# Molecular recognition of an ArsR-type protein by a nanobody

The target is a bacterial HTH ArsR-type domain-containing protein: MNKEMATKVFESLASGIRLDVWRLLVKAGLEGRVAGELASELDIAPNTLSFHLKAMLNTGLLSVEQEGRFLRYRANIPLMLDVIAYLTEECCAGHPEACGVMRAESACSPHVLPAQPCCTKE

The starting binder is a nanobody (VHH) of 118 residues: QVQLVESGGGLVQAGGSLRLSCAASGFTVSDYEMAWFRRAPGKEREFVAAILPSGRSTFYTDSVKGRFTISRDHAKNTVSLQMNSLRPEDTAVYYCATAGNETSDEYWGQGTRVTVSA

The predicted pose of the binder on its target:
Amino acid sequence: MNKEMATKVFESLASGIRLDVWRLLVKAGLEGRVAGELASELDIAPNTLSFHLKAMLNTGLLSVEQEGRFLRYRANIPLMLDVIAYLTEECCAGHPEACGVMRAESACSPHVLPAQPCCTKE
Amino acid sequence: QVQLVESGGGLVQAGGSLRLSCAASGFTVSDYEMAWFRRAPGKEREFVAAILPSGRSTFYTDSVKGRFTISRDHAKNTVSLQMNSLRPEDTAVYYCATAGNETSDEYWGQGTRVTVSA
């Protein structure tokens, strides 16, 4: 992960629609969702959704698998974790205990998100 | 008052080139996600190409990759689609669109017809 790739990820997520797609696919987990389910849940035109899915595929935020006549999309959680690691590299001026306390008090606890660079010990 | 006006369509032989242009008014093209779509006779509209506001992210449907190039001109407030190595299956009405927010009211141009003869 570097600055160039991170900025492309952020540009791809700088859209209300693409944030909603990301969150829906995170909730779907390994099962993912087909394009028709996403379009229905977001109440948007299929052409509009197709554009947004292409944008997210281009940055690697999503993966796609062909299932017969349908395309099934999944969130690339490892990529997002790499972005978080990039943003939090060398956190807390080298005081990892302080980072652990802040994480334990946050919505990003080890029970919500596994041990990751921003909060590596619990 | 958003308006999008496409131009540059026409009849061209296979292997030829065309450059489509989309003039925008009522907004600045480099602030928006801009796209080209096309509709072949008897088919639904399909995505062709897009450019995001930073200009770093451009992407294409697989069938046009390497042949089509999307670009924009800030001074003229236009988005262009350079189409090279045209094939008969590229025959369609091409639409410029703002691909943006959640509204059902998408802004589209009237389209410009491209016909590629064998």

Numbering is sequential along each chain and follows no antibody scheme. All structures and binding outcomes here are computed predictions, not measurements.

## The site

The nanobody meets a largely helical surface. The target's F51 lies among binder residues E33, A35, F47, A50, F59 and A99. Nearby, binder E33 forms a salt bridge with target R18, binder S54 and S57 hydrogen-bond to target E11, and binder E106 hydrogen-bonds to target T48. Each mutant is made from the best design so far, initially this one.

## L52F, S57A, F59L and E102Q

With L52F, S57A, F59L and E102Q set against the starting design, the predicted binding advantage goes to the start, which is kept. The mutant has no reliable pose, so only the old contacts offer clues. A57 lacks the hydroxyl that bonded to target E11, and L59 may cover target F51, K54, A55 and N58 less well than phenylalanine.

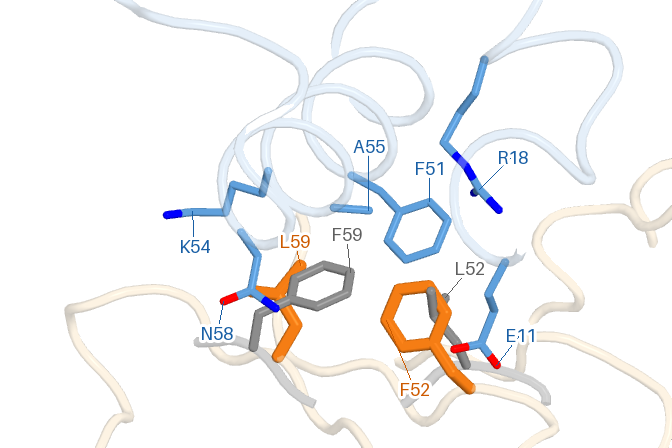
F59L and L52F near target E11, R18, F51 and K54, with old side chains gray, new ones orange and target residues blue. In every panel, a dashed line is a polar contact in that particular model; the text follows the consensus of the predictions, so the two can differ.

## E33D, A99Y and N101R

For the E33D, A99Y, N101R mutant, predicted affinity rises, and all three mutations are carried forward. In CDR1, the shorter D33 keeps the salt bridge to target R18 and the contact with F51. In CDR3, Y99 reaches target T48 as well as F51, while R101 grazes target G16 where asparagine grazed I17. The broader ring surface is a plausible contributor, although no mutation is tested alone.

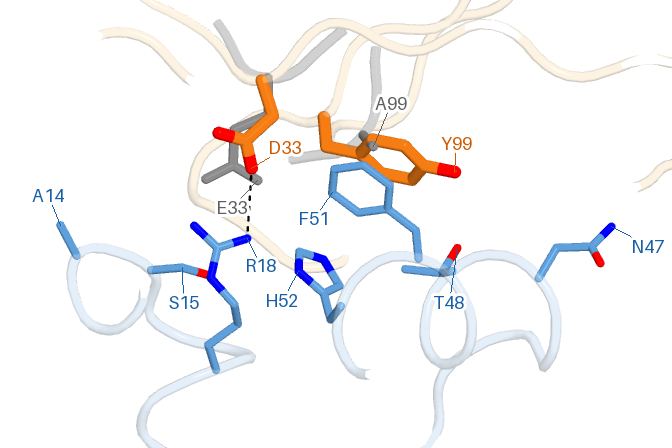
E33D and A99Y near target R18, T48, F51 and H52.

## A35G, T58V and R101S

Carrying A35G, T58V and R101S, the modelled complex appears less stable than the best design so far, and the mutant is dropped. Without its methyl group, binder position 35 loses target F51. Binder F59 also leaves that ring, while F37 gains it. V58 still only brushes target N58. A new backbone hydrogen bond between S101 and target G16 apparently fails to offset the altered packing.

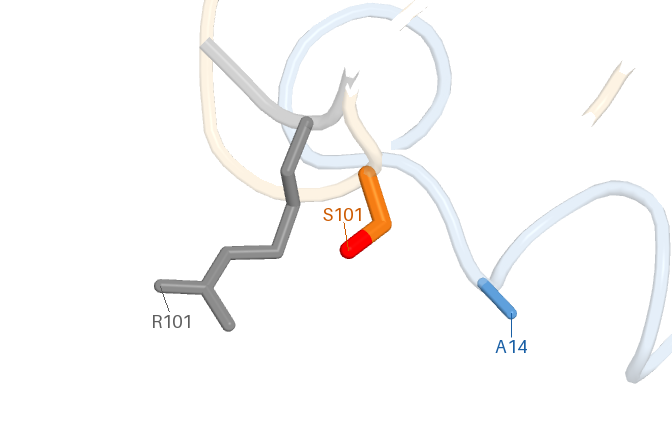
R101S near target A14.

## L52F, R56Q, F59L and Y99K

Between the L52F, R56Q, F59L, Y99K mutant and the best design so far, predicted binding strongly favors the latter. No dependable arrangement emerges. Lysine brings charge where the Y99 ring lay against target T48 and F51, and R56Q puts a hydrogen bond to target T7 at risk. L52F and F59L again occur together, so their effects remain entangled.

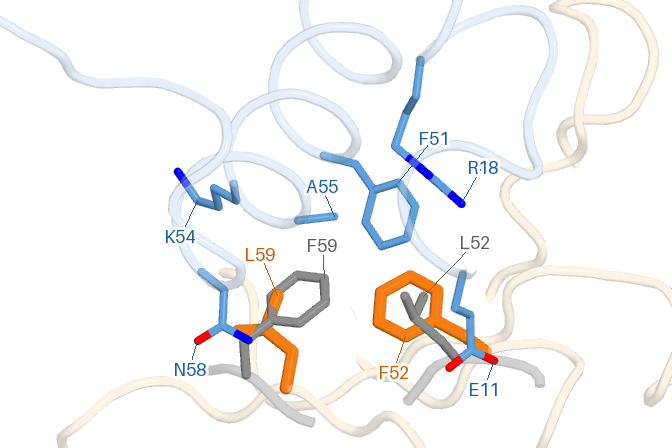
F59L and L52F near target E11, F51, A55 and N58.

## D33G, L52G, S57V and R101G

With D33G, L52G, S57V and R101G, computed affinity falls steeply below that of the best design so far. The mutant cannot be placed with certainty. It lacks the carboxylate that paired with target R18, and both the leucine and the S57 hydroxyl that met target E11. The glycines may also loosen the loops.

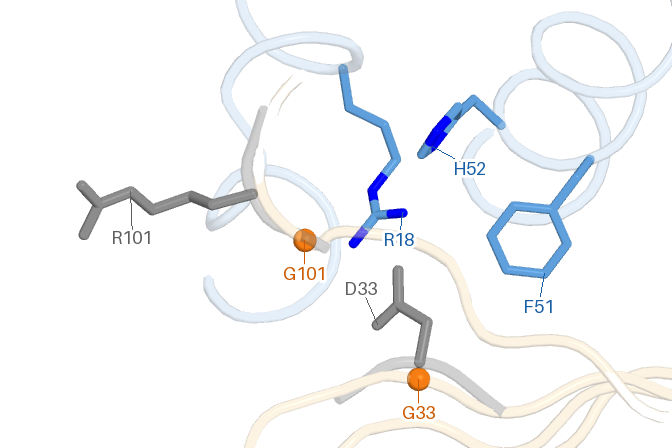
R101G and D33G, overlaid on the earlier design's pose, near target R18, F51 and H52.

## L52D, S57Y, Y99E and E106K

The complex carrying L52D, S57Y, Y99E and E106K is predicted to be far less stable than the best design so far, and its geometry is unresolved. Judging from the old contacts, D52 could repel target E11, and E99 would press a charge against target F51. K106 cannot accept a side-chain hydrogen bond from target T48 as glutamate can.

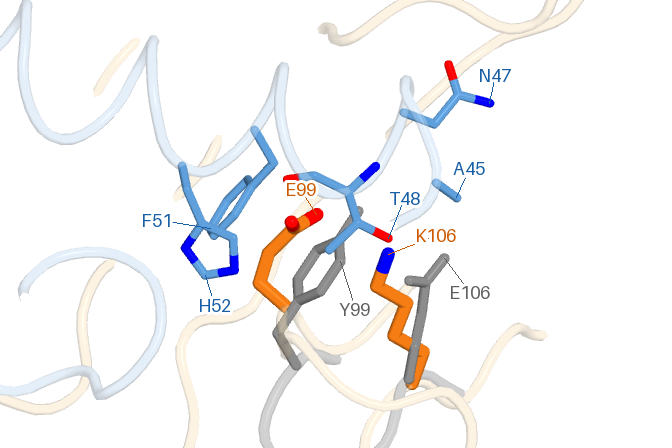
Y99E and E106K, overlaid on the earlier pose, near target N47, T48 and F51.

## A35I, R56N and E106N

For A35I, R56N and E106N versus the best design so far, a large predicted advantage lies with the existing design. No convincing pose is found. Binder A35 already touches target F51, so a branched isoleucine may crowd it. The shorter asparagines may fall short of target T7 and T48, the hydrogen-bond partners of R56 and E106.

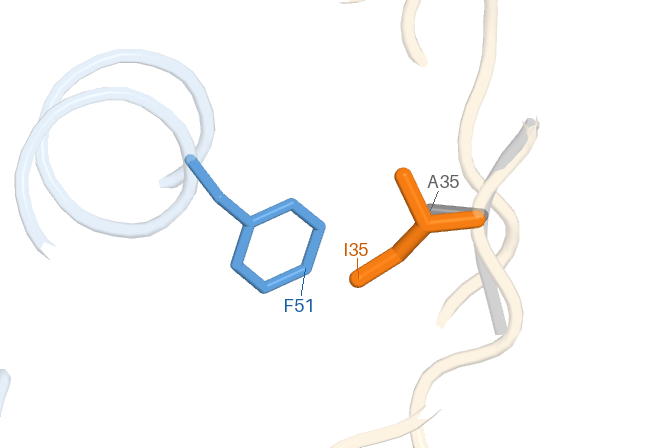
A35I, overlaid on the earlier pose, beside target F51.

## D33W, S54R and F59I

For the D33W, S54R, F59I mutant, expected affinity drops sharply, and the best design so far stands. The binding mode is uncertain, but tryptophan cannot replace the salt bridge to target R18. Arginine might complement target E11, yet it may be too long where S54 bonded through both backbone and side chain. I59 gives up a ring beside target F51.

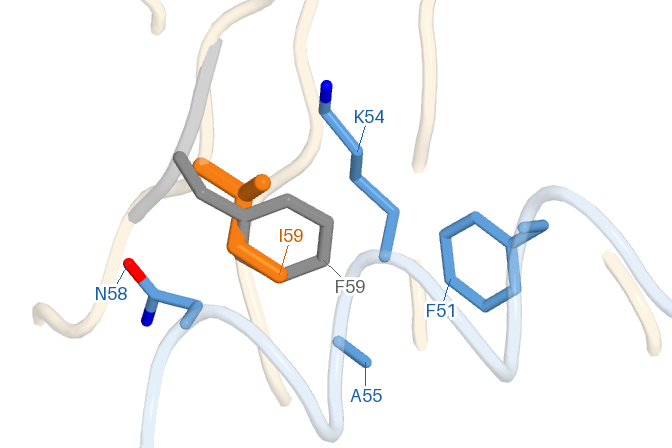
F59I, overlaid on the earlier pose, near target F51, K54, A55 and N58.

## L52V, S57R, Y99N and E106R

Carrying L52V, S57R, Y99N and E106R, the modelled complex looks much less stable than the best design so far and has no well-defined pose. V52 and N99 offer less surface to target E11 and F51, respectively. The arginines replace hydrogen-bond partners of target E11 and T48, and their bulk may be hard to accommodate.

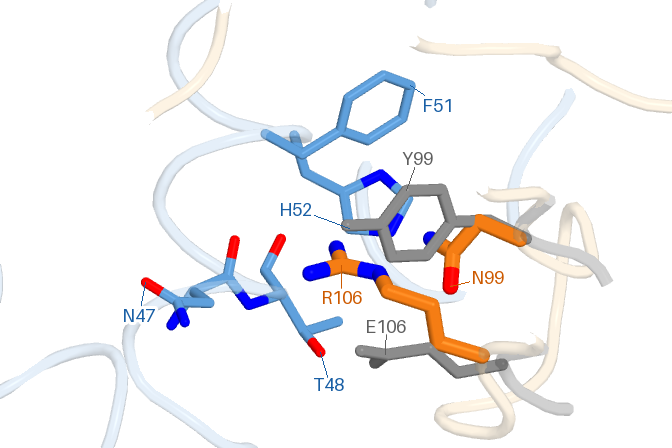
Y99N and E106R, overlaid on the earlier pose, near target T48, F51 and H52.

## L52K, S57Y and Y99W

Comparing L52K, S57Y and Y99W with the best design so far, predicted binding goes heavily against the mutant, whose placement is unreliable. Any attraction between K52 and target E11 seems insufficient. Y57 and W99 may be too large for the spaces beside target E11 and F51.

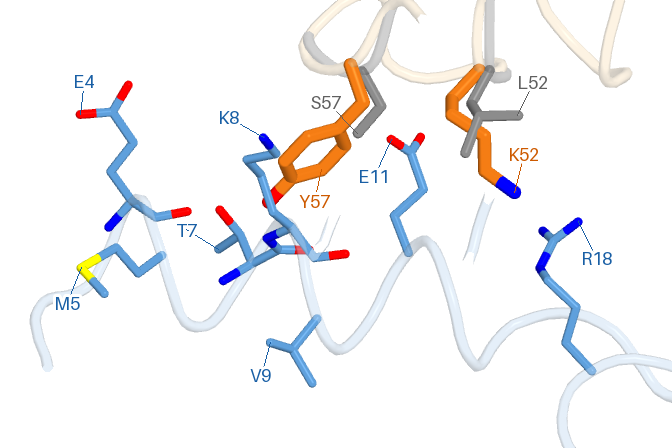
L52K and S57Y, overlaid on the earlier pose, near target T7, K8, E11 and R18.

## V29F, L52F, R56I and S57T

With V29F, L52F, R56I and S57T, predicted affinity rises, and this mutant becomes the best design so far. In CDR2, L52 met only target E11, whereas F52 also reaches S12, R18 and A55. T57 retains a hydroxyl and the bond to target E11. I56 gives up the bond to target T7, and F29 makes no lasting contact. Elsewhere, binder S104 gains target I44, and binder A35 loses target F51.

The wider reach of F52 is a likely benefit. If so, the earlier losses involving L52F reflect its companions, perhaps the shared F59L.

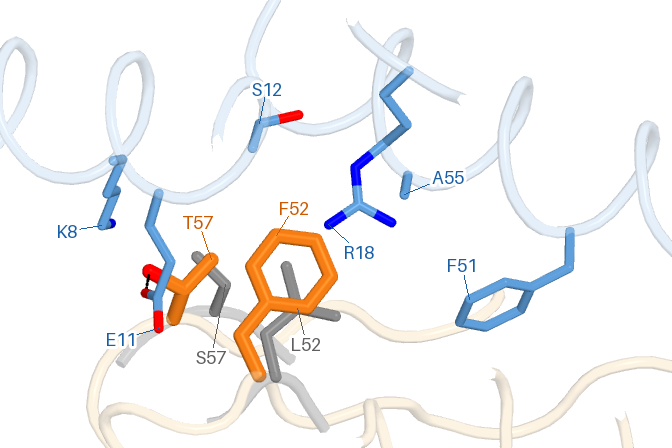
L52F and S57T near target E11, S12, R18 and A55.

## T58H and Y99L

Carrying T58H and Y99L, the computed complex appears far less stable than the best design so far. H58, like threonine, only skims target N58. L99 keeps target F51 but misses T48, while binder D33 and S104 lose their packing against target F51 and I44. New contacts, from binder F37 to target F51 and from the R101 backbone to target I17, do not compensate. Leucine probably fills the space less well than tyrosine.

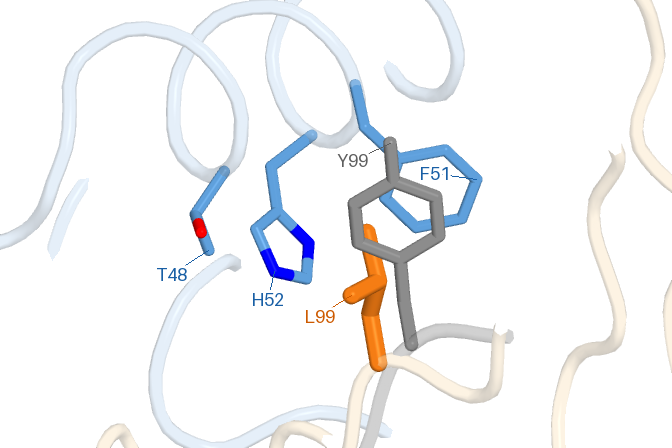
Y99L near target T48, F51 and H52.

## S54E, F59G and Y99H

Against the S54E, F59G, Y99H mutant, the best design so far holds a wide predicted lead in binding. With no trustworthy pose, the causes are inferred. E54 would confront target E11 with a like charge, G59 removes a whole packing surface, and H99 offers target F51 a smaller, more polar ring.

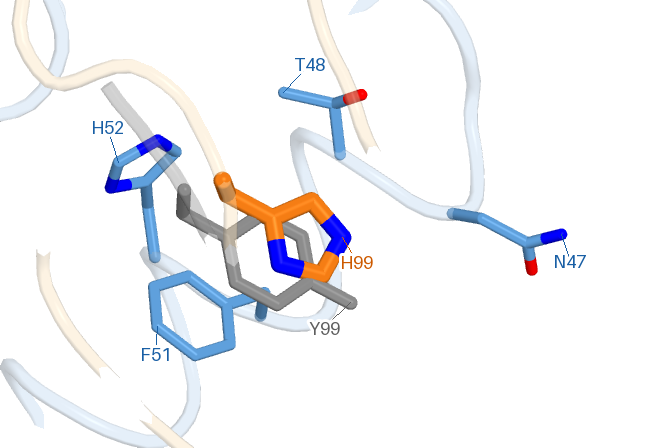
Y99H near target N47, T48, F51 and H52.

## F52L, I56S, Y99G and R101W

For the F52L, I56S, Y99G, R101W mutant, predicted affinity falls far below that of the best design so far, and the docking is indeterminate. The rings at binder positions 52 and 99 both disappear. So does R101, which by now rests against target A14 and S15 and bonds through its backbone to S15 and G16. Any of these losses could matter.

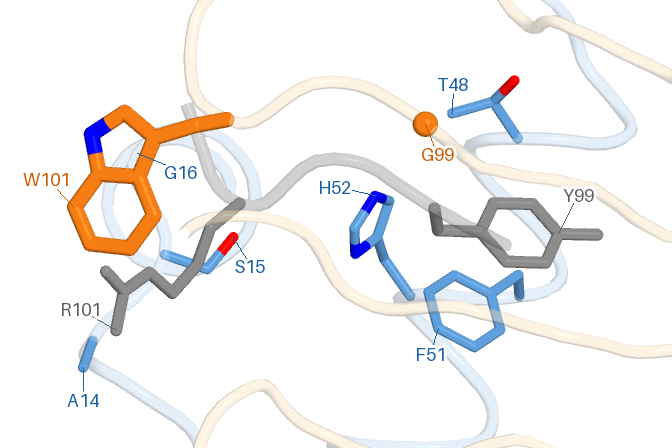
R101W and Y99G near target A14, S15, G16, T48 and F51.

## D33S, G100L, R101N and E106T

With D33S, G100L, R101N and E106T, the modelled complex appears much less stable than the best design so far. S33 loses the salt bridge to target R18 and scarcely reaches F51. Neither L100 nor N101 holds a steady contact, although T106 preserves the hydrogen bond to target T48. Losing the charge pair and the hold on target A14 to G16 probably accounts for the decline.

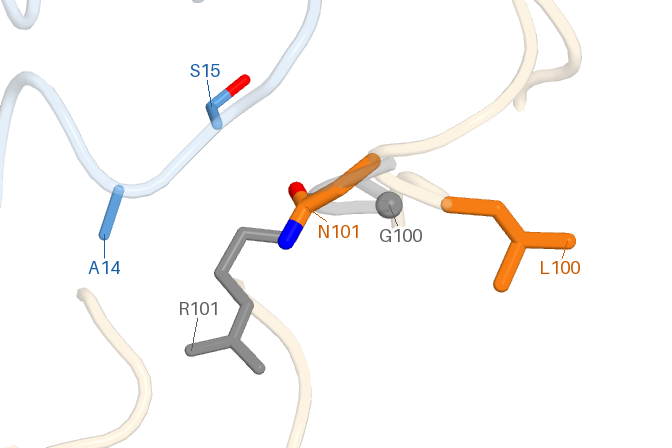
R101N and G100L near target A14 and S15.

## T58S and E102Y

For T58S and E102Y versus the best design so far, a large predicted binding advantage goes to the mutant, and both mutations are kept. Their own contacts do not explain it: S58 still brushes target N58, and Y102 grazes target A14 where glutamate grazed G16. Binder R101 newly leans on target E11, while binder S104 leaves target I44, so an indirect adjustment of CDR3 is possible.

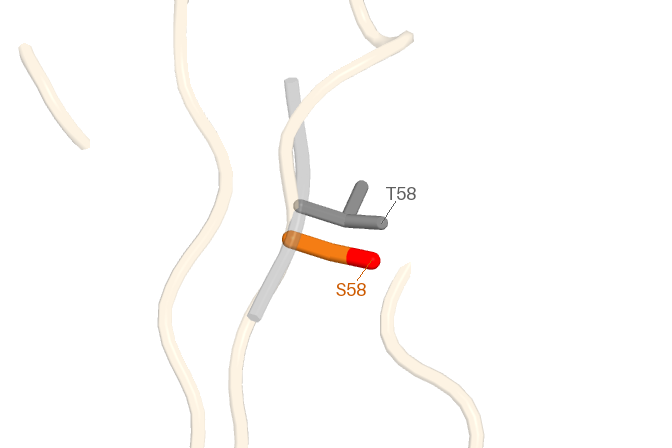
T58S, with no target residue close enough to be drawn.

## The resulting design

This last mutant is the best overall, with far better predicted binding than the start. It carries V29F, E33D, L52F, R56I, S57T, T58S, A99Y, N101R and E102Y.

Its sequence is: QVQLVESGGGLVQAGGSLRLSCAASGFTFSDYDMAWFRRAPGKEREFVAAIFPSGITSFYTDSVKGRFTISRDHAKNTVSLQMNSLRPEDTAVYYCATYGRYTSDEYWGQGTRVTVSA

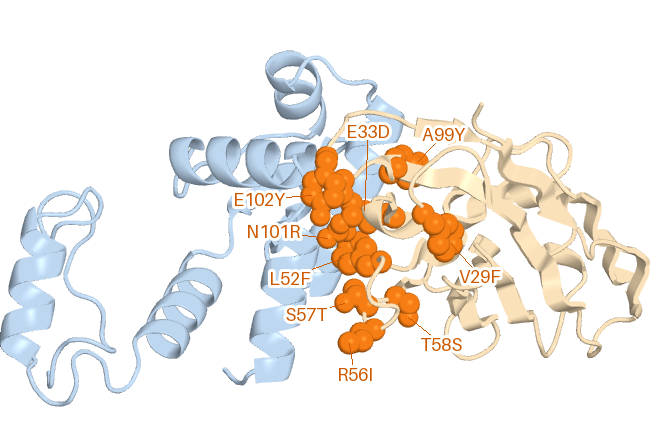
The whole final complex, with the target pale blue, the binder pale orange and side chains that differ from the start as orange spheres.

## What this target wants from a binder

The predictions favor an aromatic enclosure for target F51, built from binder F47, F59 and Y99 alongside the small A50. They also favor an acid at binder position 33 for target R18, phenylalanine at 52 spanning target E11, S12, R18 and A55, and a small hydroxyl residue at 54 for target E11. Binder E106 supplies a hydrogen bond to target T48. Binder R101 bonds to the target backbone at E11, A14 and G16, despite the like charge of target R18 nearby. Binder S58 and Y102 are favored as a pair, for unclear reasons.

The predictions disfavor mutants that replace F59 or Y99, remove the acid at 33, shrink or enlarge A35, or put acidic residues at 52 or 54 or bulky ones at 54 or 57. Because every mutant combines several mutations, these preferences for single positions remain inferences.